Client: The target is the Cro/CI family transcriptional regulator of prophage MuSo1, from an unclassified Marinomonas, possibly just one domain of it.

Target sequence: MTLDSNSRDIAMYARGDSMEPTIYSGDSLVIDKTMSSVTSDGGIYVINYDGELFVQRVQKQFHGTVEITSDNKNYGDIVIPSSDLNTLRIIGRVVWSGHPMI

Starting minibinder: QEPHHHFNLGGPPLSAEERRIQRRMNALHVEVMAGDPDDPENIRKYEEFLALAQRYIDLRAAAAQ

Modelled complex:
């Protein structure tokens, strides 16, 4: 899932279906940009991975390994060892989403 | 319950105030998305939505400590 930002610093729109049924394309997202580090609780983050922006579930694991997962099971997961973390930057944590009535 | 409202649940359960903020944000979001983005009233509603969103962020951060 990618982002289409057209609003204020903390609000963005989701694009794509990789986080269904948790986040649908077109949903508004509120982002806490003070959260630049991943925790072990499996939250949803806006990330820059290899130069592109995504919204994915991200979890810190043993020895600094980071797992990036899609809630839509038609997509694969990515495991990033601590030695490759330079390809990943955490933009912020998604703390609210709204599915508009369209 | 709306399942797509359950992400970022790694912290403590939502307080009554946080749930009230979520309900108000949800209602404002529906109105803002249906309204004219250049209408001053719609702009004011969006500003209220963002202010509530920031308060929600602050409350969740405090609860996680």
């Amino acid at each position: 899932m990618t982002l289409d930002s057209n609003s204020r610093d903390i609000a963005m729109y989701a694009r794509g279906d990789s986080m269904e049924p948790t986040i649908y394309s077109g949903d508004s997202l509120v982002i806490d940009k003070t959260m630049s580090s991943v925790t072990s609780d499996g939250g949803i983050y806006v990330i820059n991975y290899d130069g592109e922006l995504f919204v994915q579930r991200v979890q810190k694991q043993f020895h600094g390994t980071v797992e990036i997962t899609s809630d839509n099971k038609n997509y694969g997961d990515i495991v990033i060892p601590s030695s490759d973390l330079n390809t990943l930057r955490i933009i912020g944590r998604v703390v609210w989403s709204g599915h508009p009535m369209i | 319950q709306e399942p797509h409202h359950h992400f970022n649940l790694g912290g403590p359960p939502l307080s009554a105030e946080e749930r009230r903020i979520q309900r108000r944000m949800n209602a404002l979001h529906v109105e803002v998305m249906a309204g004219d983005p250049d209408d001053p009233e719609n702009i004011r509603k969006y500003e209220e939505f963002l202010a509530l969103a920031q308060r929600y962020i602050d409350l969740r951060a405090a609860a996680a400590q």

Consultant: All structures here are computed, and each effect comes from comparing modelled interfaces rather than from measurement.

Client: The first step swaps the binder's Phe7Asp, Asn8Trp and Gln54Phe. Phe7 rests on target Thr22 and Ser97, Asn8 has no steady contact, and Gln54 grazes target Ile10. Is the binder predicted to be less effective?

Consultant: Yes, less effective, with no reliable placement on the target. Trading a packed ring for a charge may hurt, as may the added bulk elsewhere.

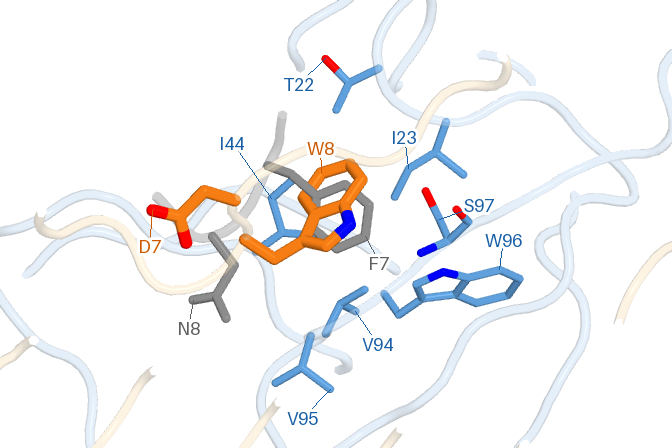
Asn8Trp and Phe7Asp near target Thr22 and Ser97, with old side chains gray, new ones orange and target residues blue. Dashes in these pictures mark polar contacts in a single prediction; only those that persist from model to model count as bonds in the text.

Client: Take His29Phe with Tyr46Arg. His29, on the first helix, hydrogen-bonds to target Ser28 and lies against Trp96, Gly98 and Pro100; Tyr46, on the second, brushes target Ala11. What is the predicted consequence?

Consultant: Reduced binding, and an uncertain pose. Phenylalanine keeps a ring but cannot hydrogen-bond to Ser28, one plausible cause.

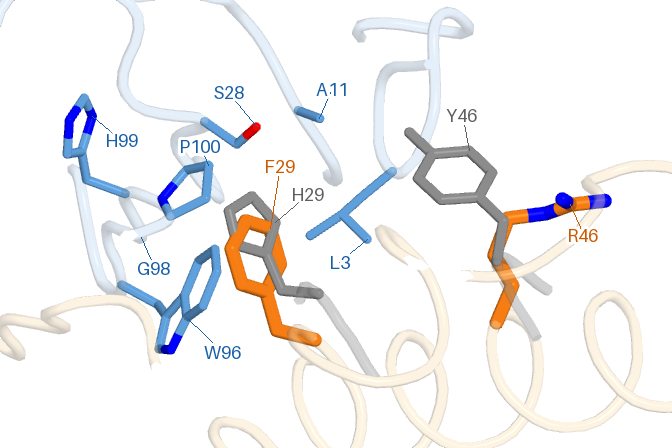
His29Phe and Tyr46Arg with target Ser28, Trp96 and Ala11.

Client: Gln22 sits against target Trp96, and Tyr46 skims target Ala11. If I introduce Gln22Arg and Tyr46Glu, does predicted binding go down?

Consultant: No, it goes up, making this the best design so far. Arg22 only grazes Trp96 and Glu46 has no steady partner, but the binder's Asn8 backbone now hydrogen-bonds to target Arg57, while Leu9 meets target Trp96 and Arg60 meets target Val95. The benefit seems indirect.

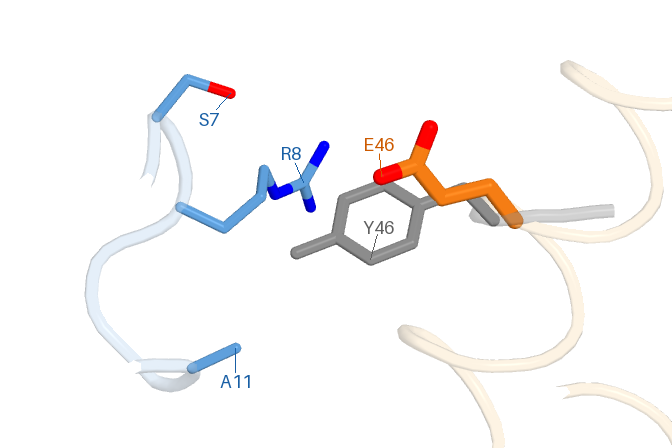
Tyr46Glu beside target Ser7, Arg8 and Ala11.

Client: Met33, Gln54 and Ala61 lightly touch target Tyr13, Ile10 and Asp32, respectively. Do Met33Asn, Gln54Val and Ala61Tyr make the modelled binder stickier?

Consultant: No, far less sticky, with no dependable pose. Such light contacts explain little, though asparagine and valine both suit helices less well than the residues they replace.

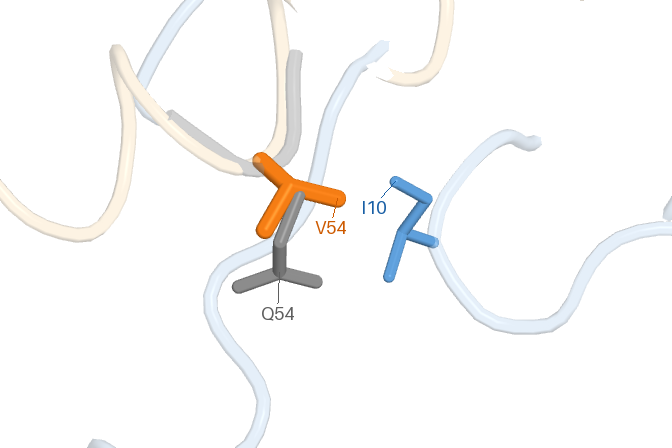
Gln54Val by target Ile10, overlaid on the earlier pose.

Client: Loop residue Leu9 lies on target Val95 and Trp96, Arg22 grazes Trp96, and Ala34 has no steady contact. Determine whether predicted binding rises after Leu9Ala, Arg22Asn and Ala34Leu.

Consultant: No, it falls sharply, and the placement becomes unreliable. Alanine probably cannot cover the hydrophobic patch that leucine reaches, although the other swaps may contribute.

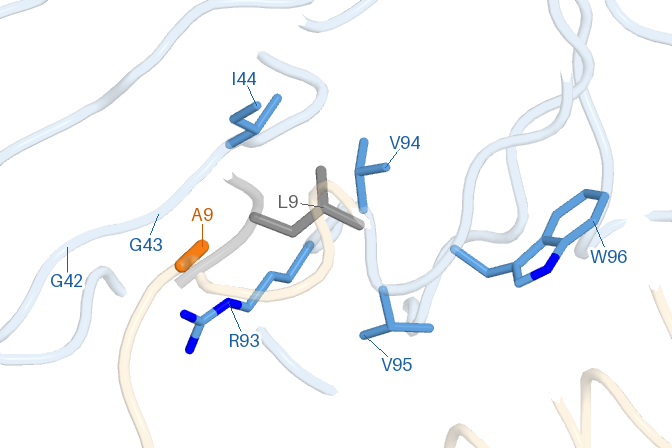
Leu9Ala near target Val95 and Trp96, overlaid on the earlier pose.

Client: Gln1 hydrogen-bonds to target His99, Asn26 to target Trp96, and His29 to target Ser28. Do Gln1Asn, Asn26Met and His29Leu cost us anything in predicted binding?

Consultant: Yes, a great deal, and no convincing pose remains. Methionine and leucine remove the first helix's polar partners for Trp96 and Ser28, suggesting that greasy contact is no substitute here.

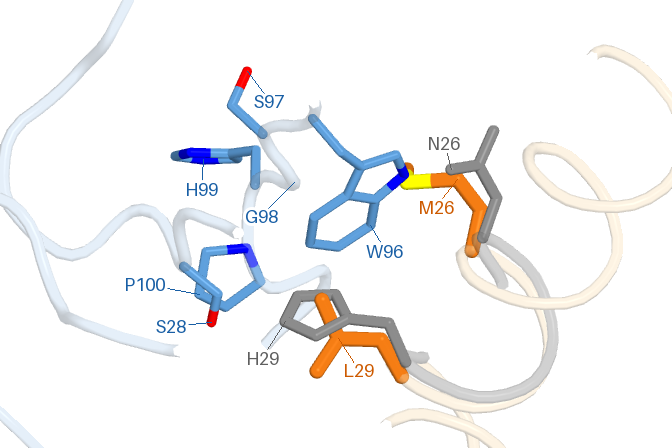
His29Leu and Asn26Met near target Ser28 and Trp96, overlaid on the earlier pose.

Client: Leu9 covers target Val95 and Trp96, and the binder's Val30 touches target Met101. Do Leu9Phe and Val30Leu leave the binder less effective in the prediction?

Consultant: Yes, less effective. Phe9 reaches target Ile44 and Val94 through Ser97, with a backbone hydrogen bond to Arg93, while Leu30 and Met33 meet target Pro100. However, the binder's Tyr56 loses target Trp96 and Arg60 loses target Val95, so the bigger ring may crowd the second helix away.

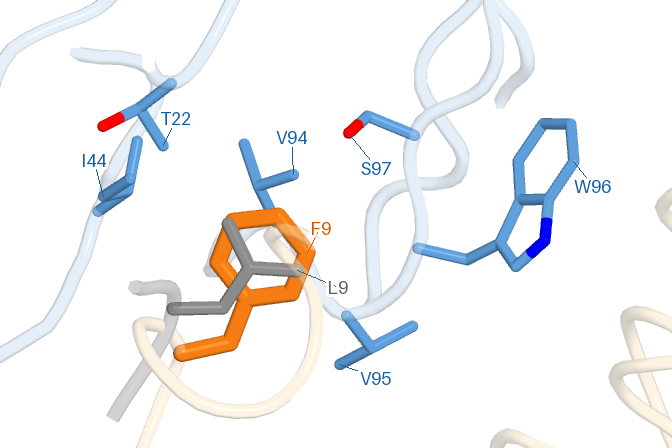
Leu9Phe among target Ile44, Val94, Val95 and Trp96.

Client: Arg22 brushes target Trp96, and Met25 leans on it. How would you summarise predicted binding with Arg22Ile and Met25Trp?

Consultant: Greatly reduced, without a trustworthy pose. Flexible methionine can mould itself to the target's ring, whereas a rigid tryptophan may not fit; Ile22 could also matter.

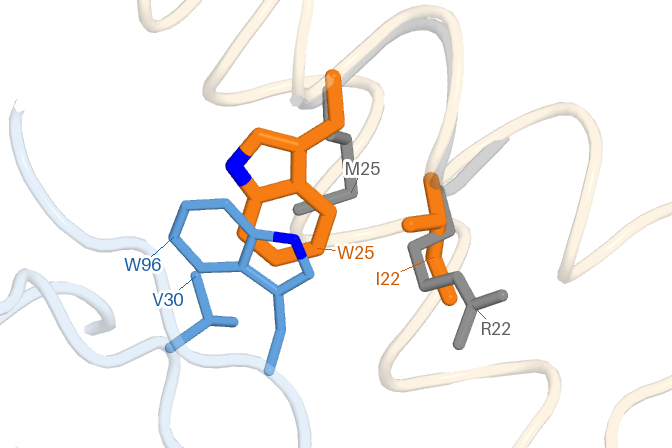
Met25Trp and Arg22Ile near target Val30 and Trp96, overlaid on the earlier pose.

Client: In the best design so far, His4, Phe7 and Glu46 have no steady target contact. With His4Tyr, Phe7Pro and Glu46Tyr, does modelled binding go down?

Consultant: No, it goes up greatly, and we keep all three. The pose shifts: Pro7 skims target Thr22 and Ser97, the restored Tyr46 grazes target Ala11, and Tyr4 has no steady partner. Proline may stiffen the loop usefully, but no single swap can be credited.

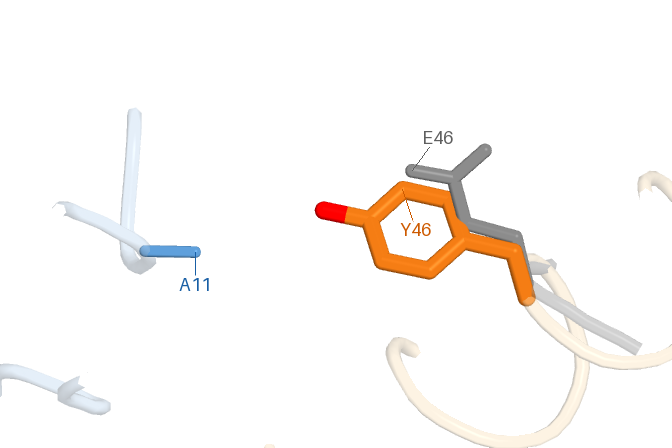
Glu46Tyr beside target Ala11.

Client: Leu9 now lies across target Val94, Val95 and Trp96, and Ala53 sits on target Val30. Are Leu9Ile and Ala53Gly predicted to make it stickier?

Consultant: No, much less sticky, and the pose is unresolved. Isoleucine branches nearer the backbone and may fit poorly, while glycine removes the methyl facing Val30 and tends to loosen helices.

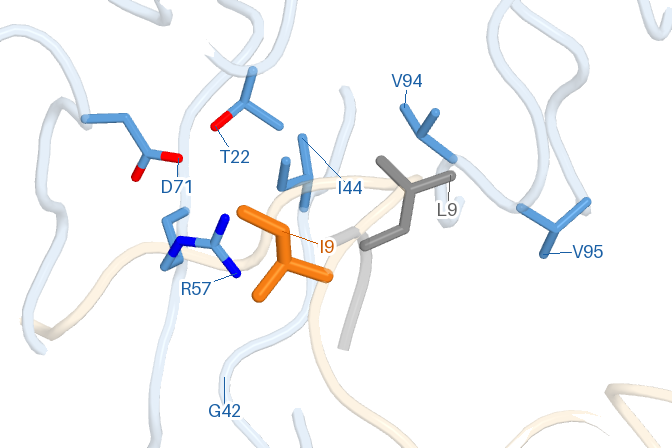
Leu9Ile near target Ile44, Val94 and Val95, overlaid on the earlier pose.

Client: Asn8's backbone hydrogen-bonds to target Arg57, and the binder's Ile57 nestles against target Ile10, Val30 and Asp32. Does predicted binding rise after Asn8Pro and Ile57Leu?

Consultant: No, it falls steeply, leaving no credible placement. Leucine is just as hydrophobic, so shape may matter at position 57, or proline may constrain the loop unfavorably.

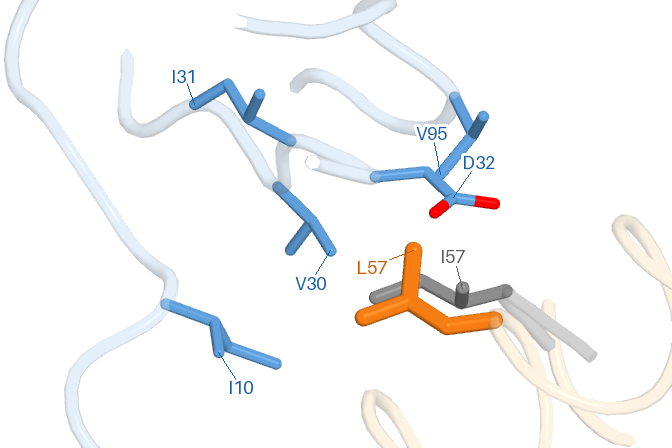
Ile57Leu with target Ile10, Val30 and Asp32.

Client: Arg22 skims target Trp96, while Tyr56 covers target Val95 and Trp96. Is there a predicted cost to Arg22His and Tyr56Leu?

Consultant: Yes, binding weakens. His22 settles against Trp96, and the binder's Gly11 gains a backbone hydrogen bond with target Asp41. But Leu56 scarcely reaches Val95 and Trp96, and Ile57 loses target Ile10. The broad aromatic face at 56 is probably missed.

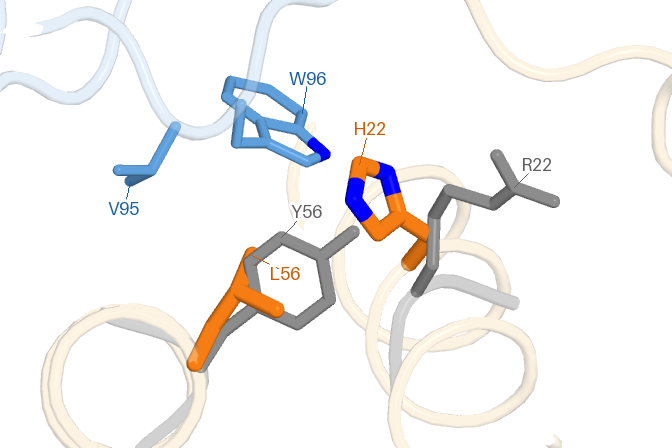
Tyr56Leu and Arg22His with target Val95 and Trp96.

Client: Pro12 has no steady contact, and Ile57 meets target Ile10, Val30 and Asp32. Do Pro12His and Ile57Met render the modelled binder less effective?

Consultant: Yes, far less. His12 finds no partner, and Met57 touches target Asp32 and Val95, leaving Ile10 and Val30. Pro7 settles on target Thr22, but Tyr56 loses target Trp96 and Arg60 loses Val95. Isoleucine's compact branch may be what seats this helix.

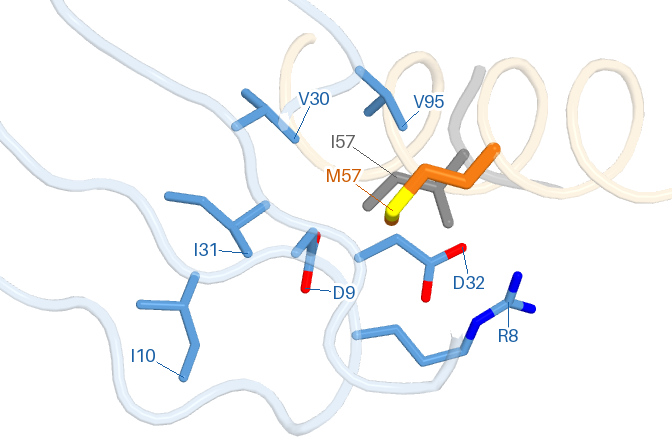
Ile57Met among target Ile10, Val30, Asp32 and Val95.

Client: Neither Ile21, on the first helix, nor Glu47, on the second, steadily touches the target. What is the expected consequence of Ile21Val and Glu47Arg?

Consultant: Enhanced binding, giving a new best design so far. Neither new residue makes steady contact, but the binder's Tyr4 now rests on target His99. The contacts don't show how these swaps bring that about.

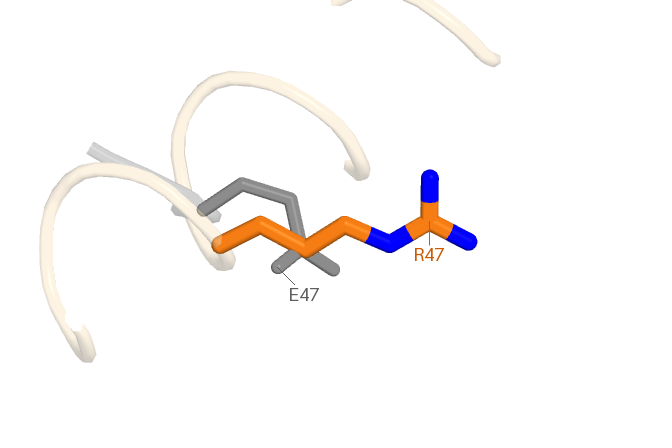
Glu47Arg, with no target residue close enough to draw.

Client: Tyr4 lies against target Trp96, Gly98 and His99, Asn8's backbone bonds to target Arg57, and Arg22 brushes Trp96. If I introduce Tyr4His, Asn8Pro and Arg22Glu, does predicted binding go down?

Consultant: Yes, it drops. His4 has no steady contact, while Pro8 keeps the backbone bond and Glu22 still grazes Trp96. That points toward the lost tyrosine packing, though the charge reversal could count. It also makes Ile57Leu the likelier problem in the earlier Asn8Pro pairing.

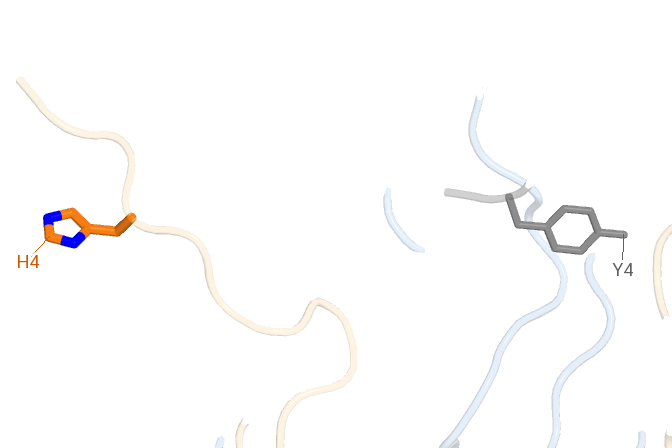
Tyr4His, with the old binder overlaid on the new pose and no target residue close enough to draw.

Client: Leu50 grazes target Ile10 and Ala11, Tyr56 covers target Val95 and Trp96, and Ile57 meets target Ile10, Val30 and Asp32. Do Leu50Pro, Tyr56Phe and Ile57Val make it stickier in the model?

Consultant: No, far less sticky. Phe56 preserves its contacts, Pro50 touches target Arg8, and Arg22 settles on Trp96, but Val57 retains only Asp32. The shorter side chain and a proline within the helix are both likely liabilities.

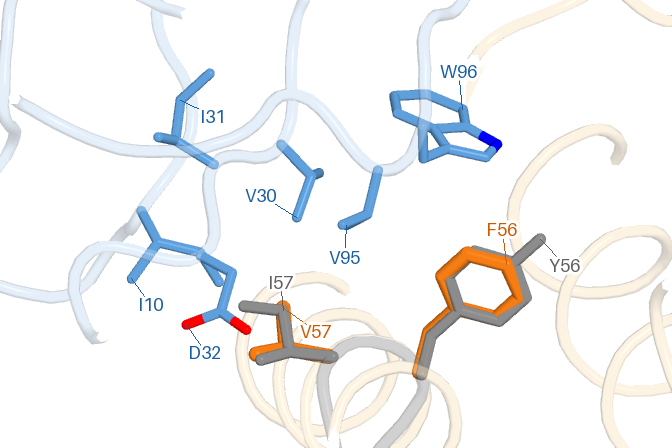
Ile57Val and Tyr56Phe with target Ile10, Val30, Asp32, Val95 and Trp96.

Client: Ala53 and Ile57 share target Val30, with Ile57 also against Ile10 and Asp32. Determine whether predicted binding rises after Ala53His and Ile57Gln.

Consultant: No, it falls a long way, with no dependable pose. Histidine may be too large for alanine's space, and glutamine brings a polar amide to a largely hydrophobic patch.

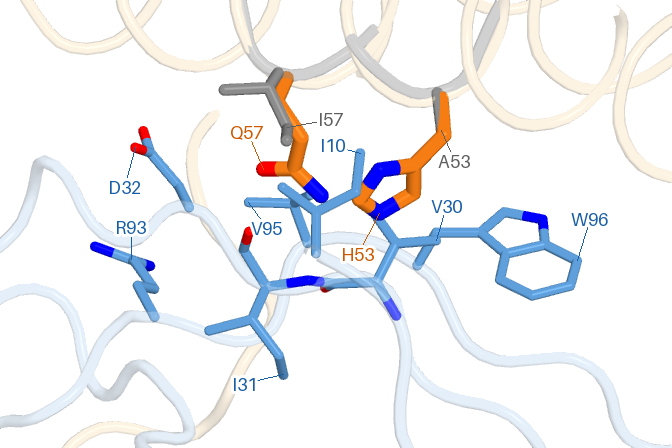
Ala53His and Ile57Gln near target Ile10, Val30 and Asp32, overlaid on the earlier pose.

Client: His29 hydrogen-bonds to target Ser28 and touches Trp96; Phe49 lies on target Val30 and Trp96. Do His29Leu and Phe49Tyr cost any predicted binding?

Consultant: Yes, much is lost, along with any reliable placement. Again position 29 cannot bond to Ser28, and tyrosine may bury a hydroxyl without a partner.

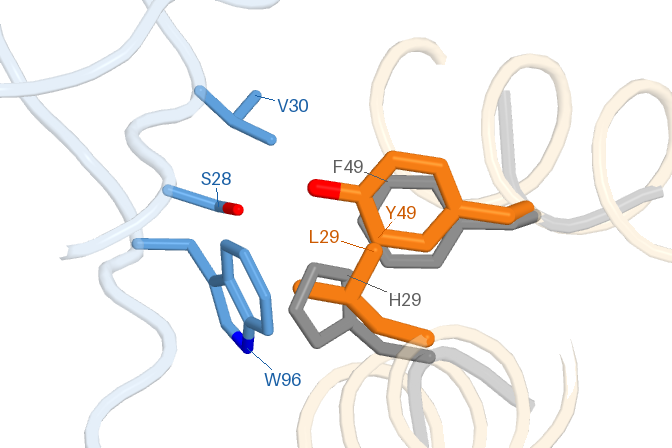
His29Leu and Phe49Tyr near target Ser28, Val30 and Trp96, overlaid on the earlier pose.

Client: Tyr4 meets target Trp96, Gly98 and His99, Leu9 covers target Val94 through Trp96, and Gly10 skims target Asp41 through Gly43, Arg57 and Arg93. Are Tyr4His, Leu9Tyr and Gly10Thr predicted to make the binder less effective?

Consultant: Yes, far less, and the pose shifts. His4 just brushes target Pro21, Tyr9 and Thr10 have no steady contact, and Asn8 loses its bond to target Arg57, although Arg22 settles on Trp96. The loop probably cannot accommodate the extra bulk at 9 and 10.

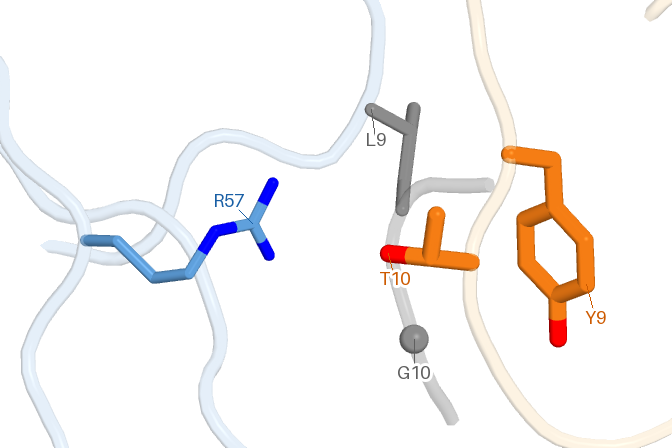
Leu9Tyr and Gly10Thr near target Arg57, with the old binder overlaid on the new pose.

Client: Which design comes out best overall?

Consultant: The one carrying His4Tyr, Phe7Pro, Ile21Val, Gln22Arg and Glu47Arg, with position 46 back at tyrosine. It is predicted to bind far better than the start, with a confidently modelled interface.

Its sequence: QEPYHHPNLGGPPLSAEERRVRRRMNALHVEVMAGDPDDPENIRKYREFLALAQRYIDLRAAAAQ

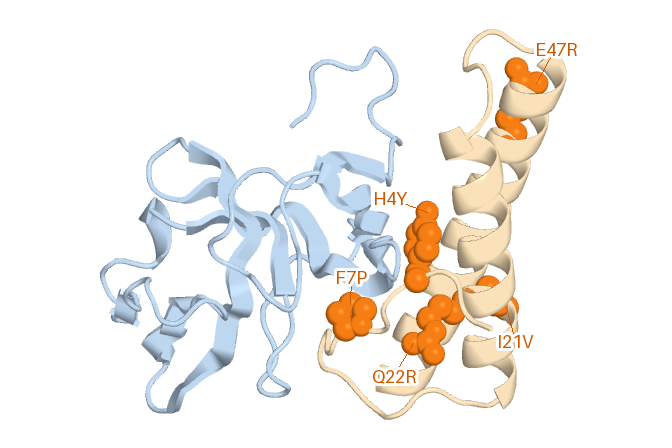
The whole final complex, with the target pale blue, the binder pale orange and side chains differing from the start as orange spheres.

Client: What does this target want from a binder?

Consultant: The predictions favor close packing around the target's Trp96, Val95 and Val30, though swaps always came in groups, so individual preferences are inferences. In the binder's loop, they favor Tyr4 against target Trp96 through His99, Pro7 on target Thr22, a backbone at 8 that bonds to target Arg57, and Leu9 across target Val94 through Trp96, followed by glycine.

On the first helix, they favor flexible Met25 on target Trp96, with polar Asn26 and His29 hydrogen-bonding to target Trp96 and Ser28. On the second, they favor Phe49 and small Ala53 over target Val30, an aromatic ring at 56 and Arg60 against target Val95, and Ile57 reaching target Ile10, Val30 and Asp32.

The predictions argue against making 26 or 29 nonpolar, enlarging 25, resizing 53 or putting proline within the second helix. Every variant replacing Leu9 or Ile57 fared worse, even with similar side chains, so shape appears to matter as much as hydrophobicity.